# A nanobody against antibiotic biosynthesis monooxygenase

A glutamate near the end of a helix stands out on this target, an antibiotic biosynthesis monooxygenase from an Alphaproteobacteria bacterium. It offers hydrogen bonds beside an alanine-rich helical patch. All structures and binding outcomes here are computational predictions, and none comes from an assay.

Target sequence: MGGEPMLIVTGEIEIDPAAAEALRAAALPMMEATAREPGCRFYRFYQDVGRPGVFRVYEEWESQADLDAHMTTPHMAEWRRALGEIGVRRRQVRILSGATVREL

Starting nanobody: QVQLQESGGGLVQAGGSLRLSCKASGITFSITIMTWYRQAPGKERELVALILSSGIKYTVDSVKGRFTISRDNVQNTVYLEMNNLKPEDTAVYYCNAYDKSSRLQYWGQGTQVTVSS

In silico complex, binder last:
């Protein structure tokens, strides 16, 4: 009964490009700690190749309950504080559900 | 007028230690992201370490465990403690300040670190 229906969380965070290294620095421990959470299948940040101040997070979670627990972790609190110091210009992050997986 | 003044560079034998300082004036230091960069002759400037005003910090893998960044928000100073120095650490070290309110970066003039084998 594999829990193949998962939640995908993805979206963009835009900051001043001058702070990109600070965001990269904060994101590394965030990804490491999140990867160890129960129900986290995948969690990474990606920098847009043409817009150095734009980052995309891509996350896969087994359940809403796992995602809800993630929101209360100490590393999530640290991440929010870091974003406040860096300064977020724009954020749009969405939860996608109901997807099925097929290989290409 | 923003000024960043680096000091503490010099000539040191491999395996030795140095402590770099960068004193900042003319900025609101307590909300500023501070970064150390270095540039070796003929190479591009590279990030070495950074520290957020909260104390969250990052050091690049090549110096992890040997270099430590810290800040003193009372003295408006950021430090780079460099231990177990190697010849490949030879470079001009620059202090950088990013002020998110003005969206400007500021650079010091640099301090030379030379590690002899």
């Amino acid at each position: 009964m594999g829990g193949e229906p998962m939640l995908i969380v993805t979206g963009e965070i835009e900051i001043d490009p001058a702070a990109a290294e600070a965001l990269r620095a904060a994101a590394l421990p965030m990804m490491e700690a999140t990867a160890r959470e129960p129900g986290c299948r995948f969690y990474r940040f990606y920098q847009d190749v043409g817009r150095p101040g734009v980052f995309r997070v891509y996350e896969e979670w087994e359940s809403q309950a796992d995602l809800d627990a993630h929101m209360t972790t100490p590393h999530m609190a640290e991440w929010r504080r870091a974003l406040g110091e860096i300064g977020v210009r724009r954020r749009q992050v969405r939860i996608l559900s109901g997807a099925t997986v097929r290989e290409l | 007028q923003v000024q960043l003044q680096e000091s503490g560079g010099g000539l040191v034998q491999a395996g030795g230690s140095l402590r770099l300082s960068c004193k900042a004036s003319g900025i609101t230091f307590s909300i500023t992201i501070m970064t150390w960069y270095r540039q070796a002759p003929g190479k591009e400037r590279e990030l070495v370490a950074l520290i957020l005003s909260s104390g969250i910090k990052y050091t690049v893998d090549s110096v992890k465990g040997r270099f430590t960044i810290s800040r003193d928000n009372v003295q408006n100073t950021v430090y780079l403690e460099m231990n177990n120095l190697k010849p490949e650490d030879t470079a001009v070290y620059y202090c950088n300040a990013y002020d998110k309110s003005s969206r400007l970066q500021y650079w010091g003039q640099g301090t030379q670190v030379t590690v002899s084998s």

Numbering is sequential along each chain, with no antibody scheme. Initially, binder Ser53 and Ser54 in CDR2 hydrogen-bond to that glutamate, target Glu85. Binder Leu50, Leu52 and Tyr58 lie against the helices, while CDR3 reaches a charged edge at target Asp16 and Arg89. Each variant is made from the running best and compared with it.

## The CDR2 face

Does phenylalanine in place of Leu52 disrupt the binder's association with the target?

Prediction: No, association is greatly promoted, and this variant becomes the running best. Leucine touches target Ala82 and Glu85. Phenylalanine keeps these and adds Ala22, Ala26 and Ile86, although binder Tyr98 loses its contact with target Asp16. The broad ring probably fills space left by the small alanines, bridging the helices.

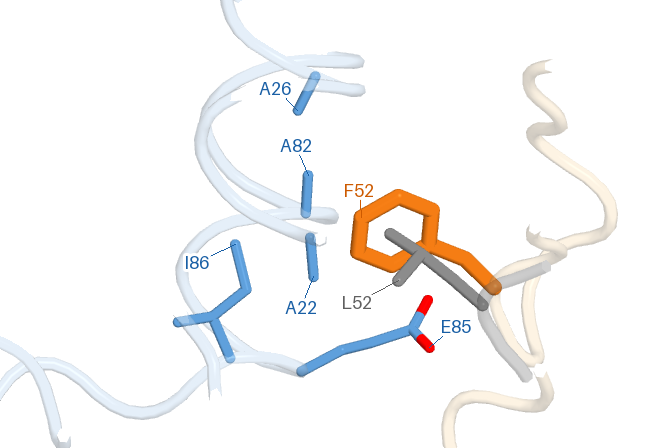
Phenylalanine (orange) in place of binder Leu52 (gray), with target Ala22, Ala26, Ala82, Glu85 and Ile86 in blue. Dashes in these pictures mark polar contacts in a single prediction; the discussion ignores those that don't recur across predictions.

I'm worried that leucine in place of Tyr58 might wreck binding. Should I be?

Prediction: Yes, binding is expected to worsen, so tyrosine stays. Its ring rests on target Ala25 and Leu28, whereas leucine reaches only Ala25, suggesting that reach matters. Binder Gln105 also loses a hydrogen bond to the backbone of target Ala18.

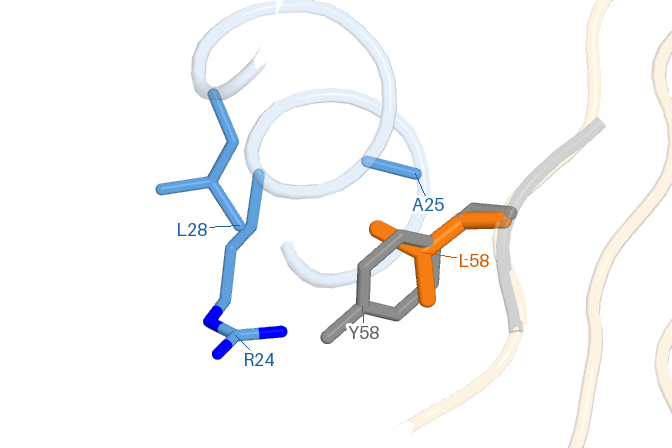
Leucine in place of binder Tyr58, near target Arg24, Ala25 and Leu28.

Briefly: isoleucine in place of Ser53, and binding?

Prediction: It improves, and the mutation is kept. Serine's hydrogen bonds to target Glu85 give way to packing against that residue. Meanwhile, binder Thr32 gains a hydrogen bond to the Glu85 backbone, and binder Tyr37 to target Glu21. The serine hydroxyl appears dispensable.

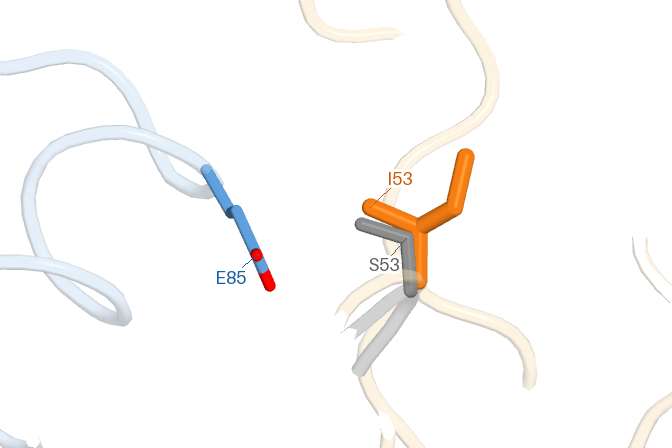
Isoleucine in place of binder Ser53, beside target Glu85.

## The CDR1 and CDR3 rim

Claim: with lysine in place of Ile31 and serine in place of Asp99, the variant binds about as well as the running best. True or false?

Prediction: False; modelled binding is better, and both mutations carry forward. Neither position steadily touches the target, before or after. Binder Ile53 gains a backbone hydrogen bond to target Glu85, and binder Lys100 packs against target Ile86, while the recent Thr32 and Tyr37 bonds vanish. The effect may be indirect, and neither mutation can be credited alone.

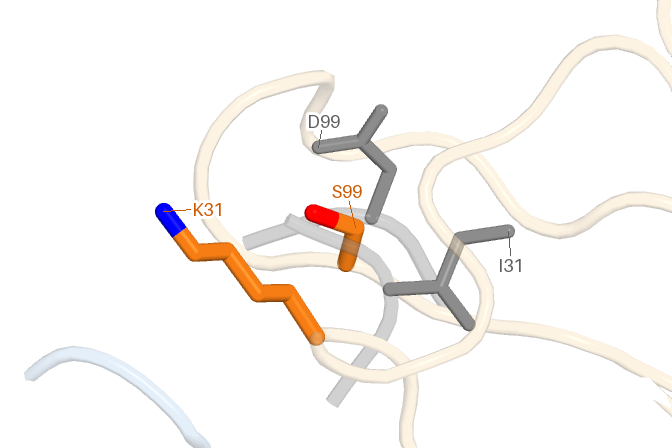
Lysine in place of binder Ile31 and serine in place of Asp99, with no target residue close enough to draw.

Does alanine in place of Ser101 cost us anything in binding?

Prediction: No cost; computed binding holds, and the running best stands. Neither side chain makes lasting contact with the target.

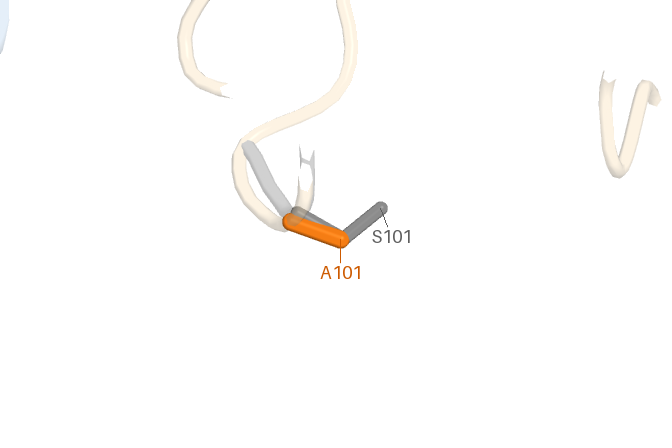
Alanine in place of binder Ser101, with no target residue nearby.

## The helical patch and the charged edge

Do phenylalanine in place of Leu50 and tyrosine in place of Phe52 disrupt association?

Prediction: Yes, severely, and both are dropped. In the running best, Leu50 touches target Ala22 and Phe52 spans the helices. The variant cannot be placed reliably, so its contacts are unknown. Crowding at position 50 or burial of the new hydroxyl could be responsible.

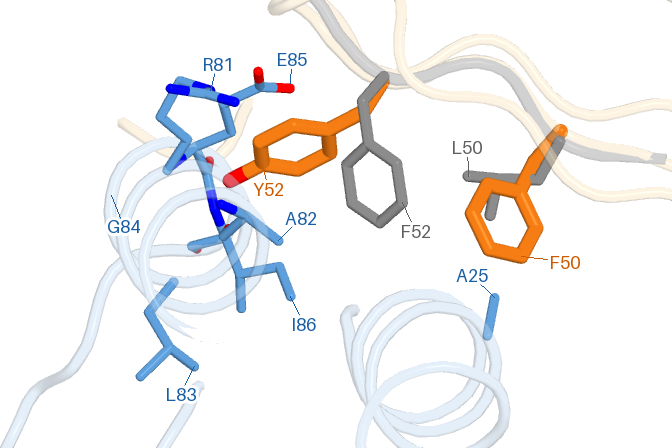
Phenylalanine in place of binder Leu50 and tyrosine in place of Phe52, laid onto the earlier pose near target Ala25, Ala82, Glu85 and Ile86.

Should I worry that arginine in place of Ser102 and glutamate in place of Arg103 might wreck binding?

Prediction: No, they seem to leave it alone, and neither is adopted. Position 102 stays off the target. Glu103 turns a like-charge encounter with target Arg89 into a salt bridge, but sits near the negative target Asp16, so the effects may cancel. Binder Tyr98 regains its hydrogen bond to Asp16.

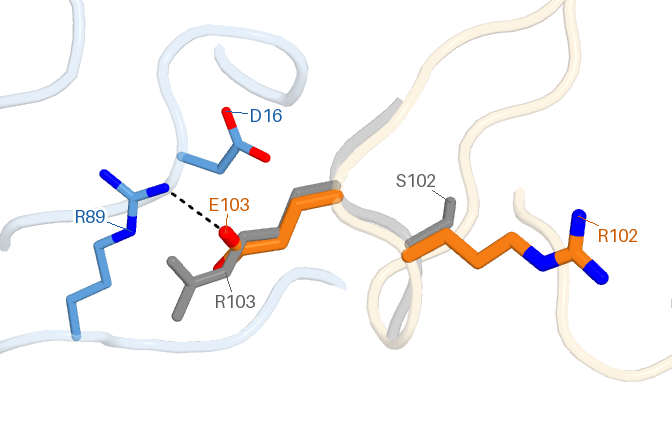
Arginine in place of binder Ser102 and glutamate in place of Arg103, with target Asp16 and Arg89.

In short: asparagine in place of Ile53, and binding?

Prediction: No appreciable effect, so isoleucine stays. Asparagine loses the packing against target Glu85 but keeps the backbone hydrogen bond, suggesting that a nonpolar side chain is optional here.

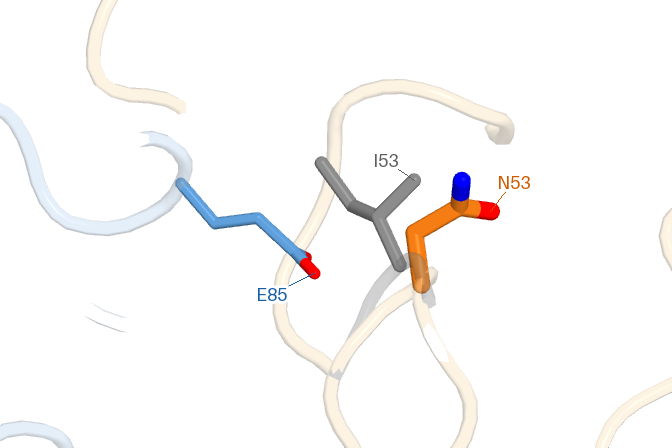
Asparagine in place of binder Ile53, beside target Glu85.

Claim: histidine in place of Leu50, methionine in place of Phe52, alanine in place of Ile56 and aspartate in place of Tyr58 leave binding about equal. True or false?

Prediction: False; modelled binding is far worse, and the variant is discarded. His50 shifts from target Ala22 to Ala25, and Met52 loses target Ala22, Ala26 and Ile86. Ala56 only grazes target Glu78, while Asp58 trades target Ala25 and Leu28 for Pro29. Thinner nonpolar coverage is a plausible shared cause.

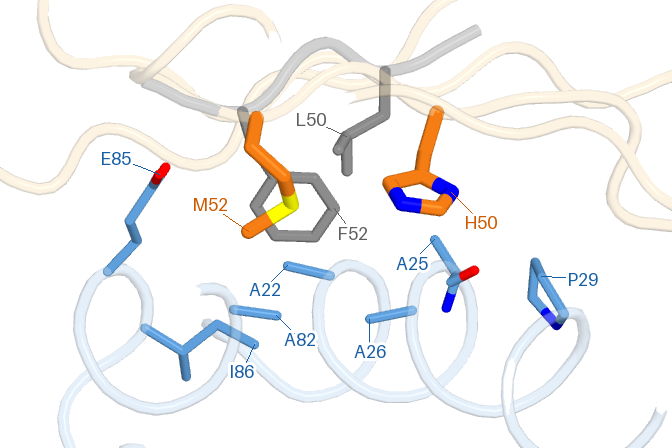
Histidine in place of binder Leu50 and methionine in place of Phe52, with target residues including Ala22, Ala25, Ala82 and Glu85.

Does tyrosine in place of Leu50 cost us any binding?

Prediction: Yes, a great deal, so leucine stays. Leucine sits against target Ala22, but the variant has no dependable bound arrangement. Together with the earlier variant containing Phe50, this suggests too little room for a large ring.

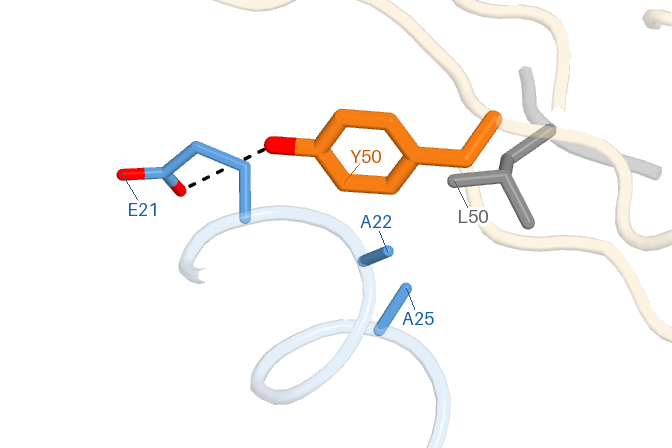
Tyrosine in place of binder Leu50, near target Glu21, Ala22 and Ala25.

## Along CDR1 and CDR2

Does isoleucine in place of the binder's Thr28 disrupt association?

Prediction: No, association is essentially unaffected, and threonine stays. Neither residue steadily contacts the target. A new contact between binder Tyr58 and target Pro29 brings no evident benefit.

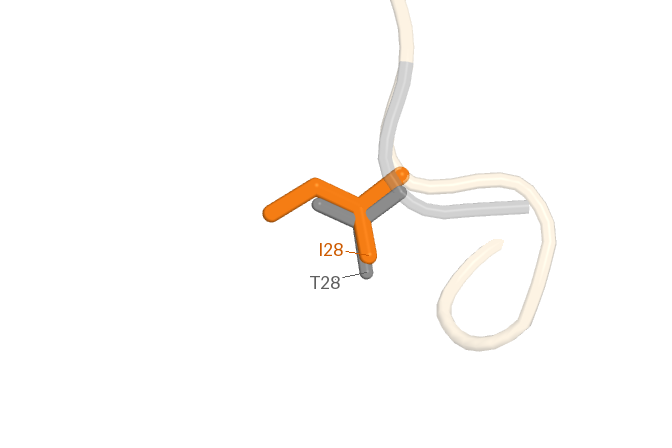
Isoleucine in place of binder Thr28, with no target residue in range.

I'm worried about serine in place of Phe52, aspartate in place of Ile53, asparagine in place of Ser54 and tryptophan in place of Tyr58. Should I be?

Prediction: Yes, binding is expected to worsen sharply, and none is kept. No trustworthy pose emerges to compare with the old helix packing and hydrogen bonds to target Glu85. Removing the Phe52 ring and putting a negative charge near Glu85 could both hurt, but the mutations are not separated.

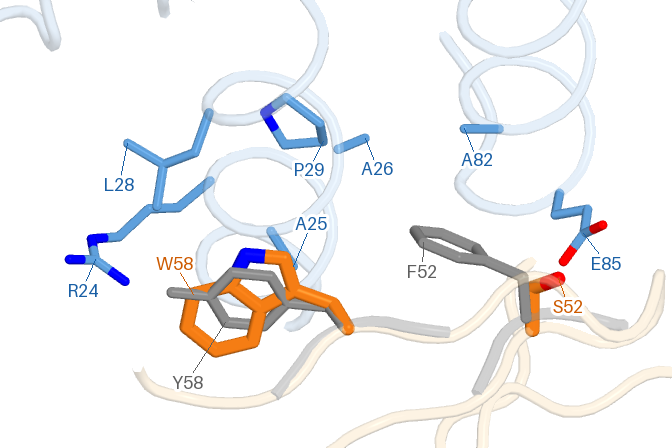
Serine in place of binder Phe52 and tryptophan in place of Tyr58, laid onto the earlier pose near target Ala25, Leu28, Ala82 and Glu85.

Briefly: arginine in place of Ile53, and binding?

Prediction: It is impaired, so isoleucine remains. Arginine might seem a natural partner for target Glu85, yet it shows the same packing and backbone hydrogen bond, with no salt bridge. These contacts do not explain the decline.

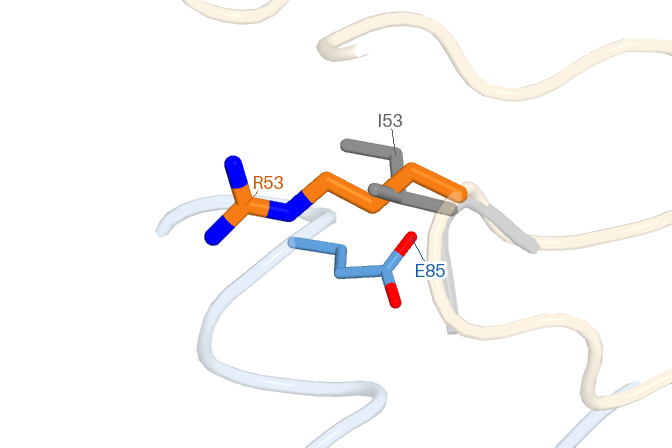
Arginine in place of binder Ile53, beside target Glu85.

## From the CDR3 edge to the helices

Claim: with glutamate in place of Arg103 and arginine in place of Leu104, the variant and the running best bind about equally. True or false?

Prediction: True, about equally, and the running best stands. Glu103 again pairs with target Arg89 while lying near the like-charged Asp16. Binder Arg104 just brushes Asp16, where leucine has no steady contact, and binder Tyr98 recovers its hydrogen bond there.

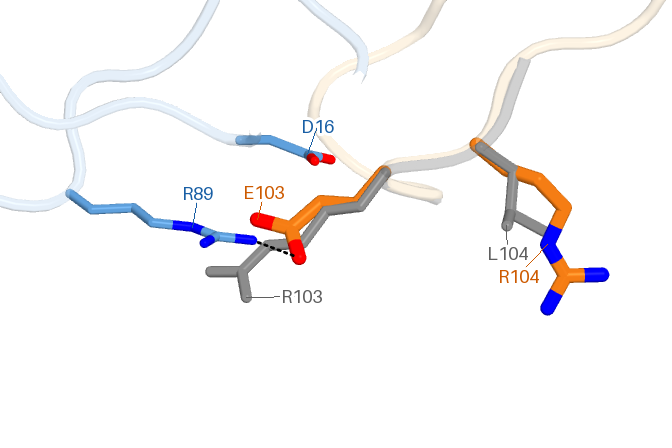
Glutamate in place of binder Arg103 and arginine in place of Leu104, with target Asp16 and Arg89.

Do leucine in place of Thr32, arginine in place of Ser102, glutamate in place of Arg103 and arginine in place of Leu104 cost us anything?

Prediction: No, computed binding gains, and all four carry forward. Positions 32 and 102 have no steady target contact, and Arg104 only skims target Asp16. Glu103 forms its salt bridge with target Arg89 and, though still near Asp16, no longer packs against it. The Tyr98 hydrogen bond returns. Similar contacts accompany the neutral Glu103 variants, so they hardly explain the gain, and Leu32 is untested alone.

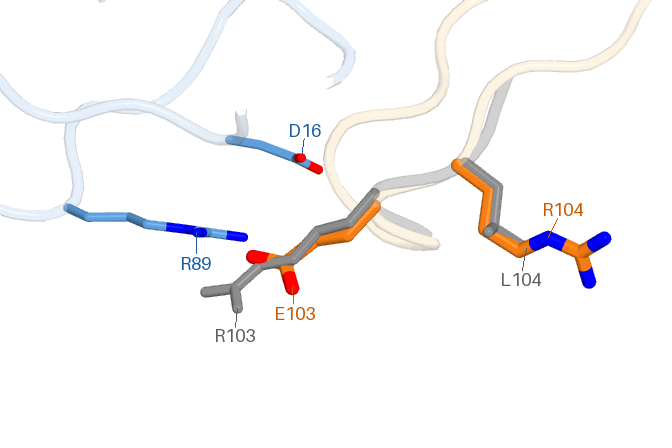
Glutamate in place of binder Arg103 and arginine in place of Leu104, near target Asp16 and Arg89.

Does tryptophan in place of Phe52 disrupt association?

Prediction: No, association is promoted, and tryptophan is kept. It retains phenylalanine's contacts across the helices and also reaches target Arg81, to which binder Ser54 now hydrogen-bonds. Binder Ile33 loses target Ala22, and binder Gln105 its hydrogen bond to target Ala18. The larger ring probably compensates by covering the patch more fully.

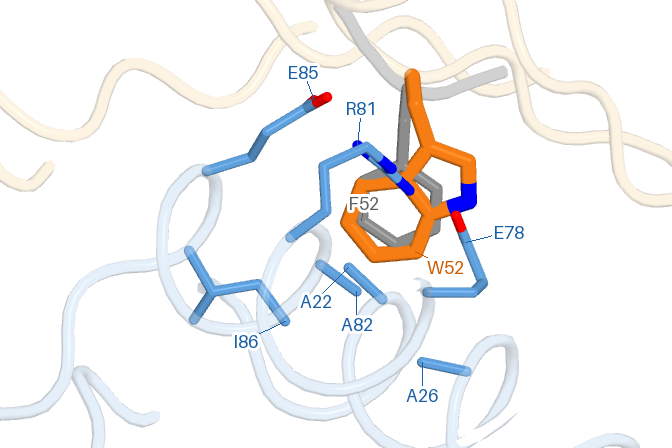
Tryptophan in place of binder Phe52, with target Ala22, Ala26, Glu78, Arg81, Ala82, Glu85 and Ile86.

## The whole interface

This variant is the overall best, with a confidently modelled interface and far better predicted binding than the start. It carries Lys31, Leu32, Trp52, Ile53, Ser99, Arg102, Glu103 and Arg104.

Final nanobody: QVQLQESGGGLVQAGGSLRLSCKASGITFSKLIMTWYRQAPGKERELVALIWISGIKYTVDSVKGRFTISRDNVQNTVYLEMNNLKPEDTAVYYCNAYSKSRERQYWGQGTQVTVSS

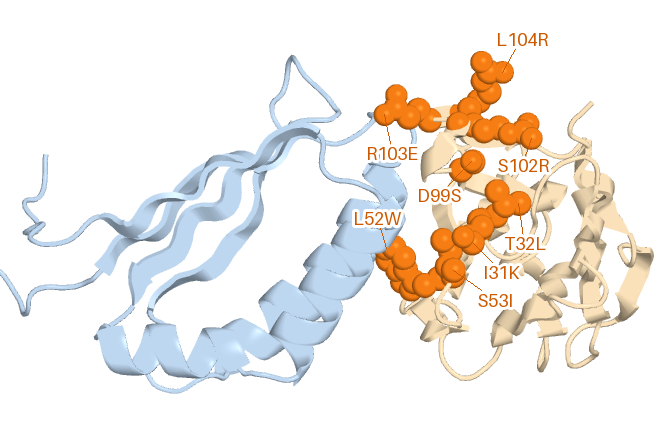
The final complex, with the target pale blue, the binder pale orange and side chains that differ from the start as orange spheres.

The predictions favor a large, mostly nonpolar aromatic at binder position 52, ideally tryptophan, spanning target Ala22, Ala26, Ala82 and Ile86. Beside it, they favor leucine at 50 and tyrosine at 58. Target Glu85 is held by binder Ser54 and the backbone of position 53, where isoleucine and asparagine fare alike. At the edge, binder Tyr98 meets target Asp16 and binder Glu103 meets target Arg89, although that salt bridge accompanies a gain only in a wider combination.

The predictions argue against large rings at 50, arginine at 53, leucine at 58, and broad CDR2 changes that remove the ring at 52.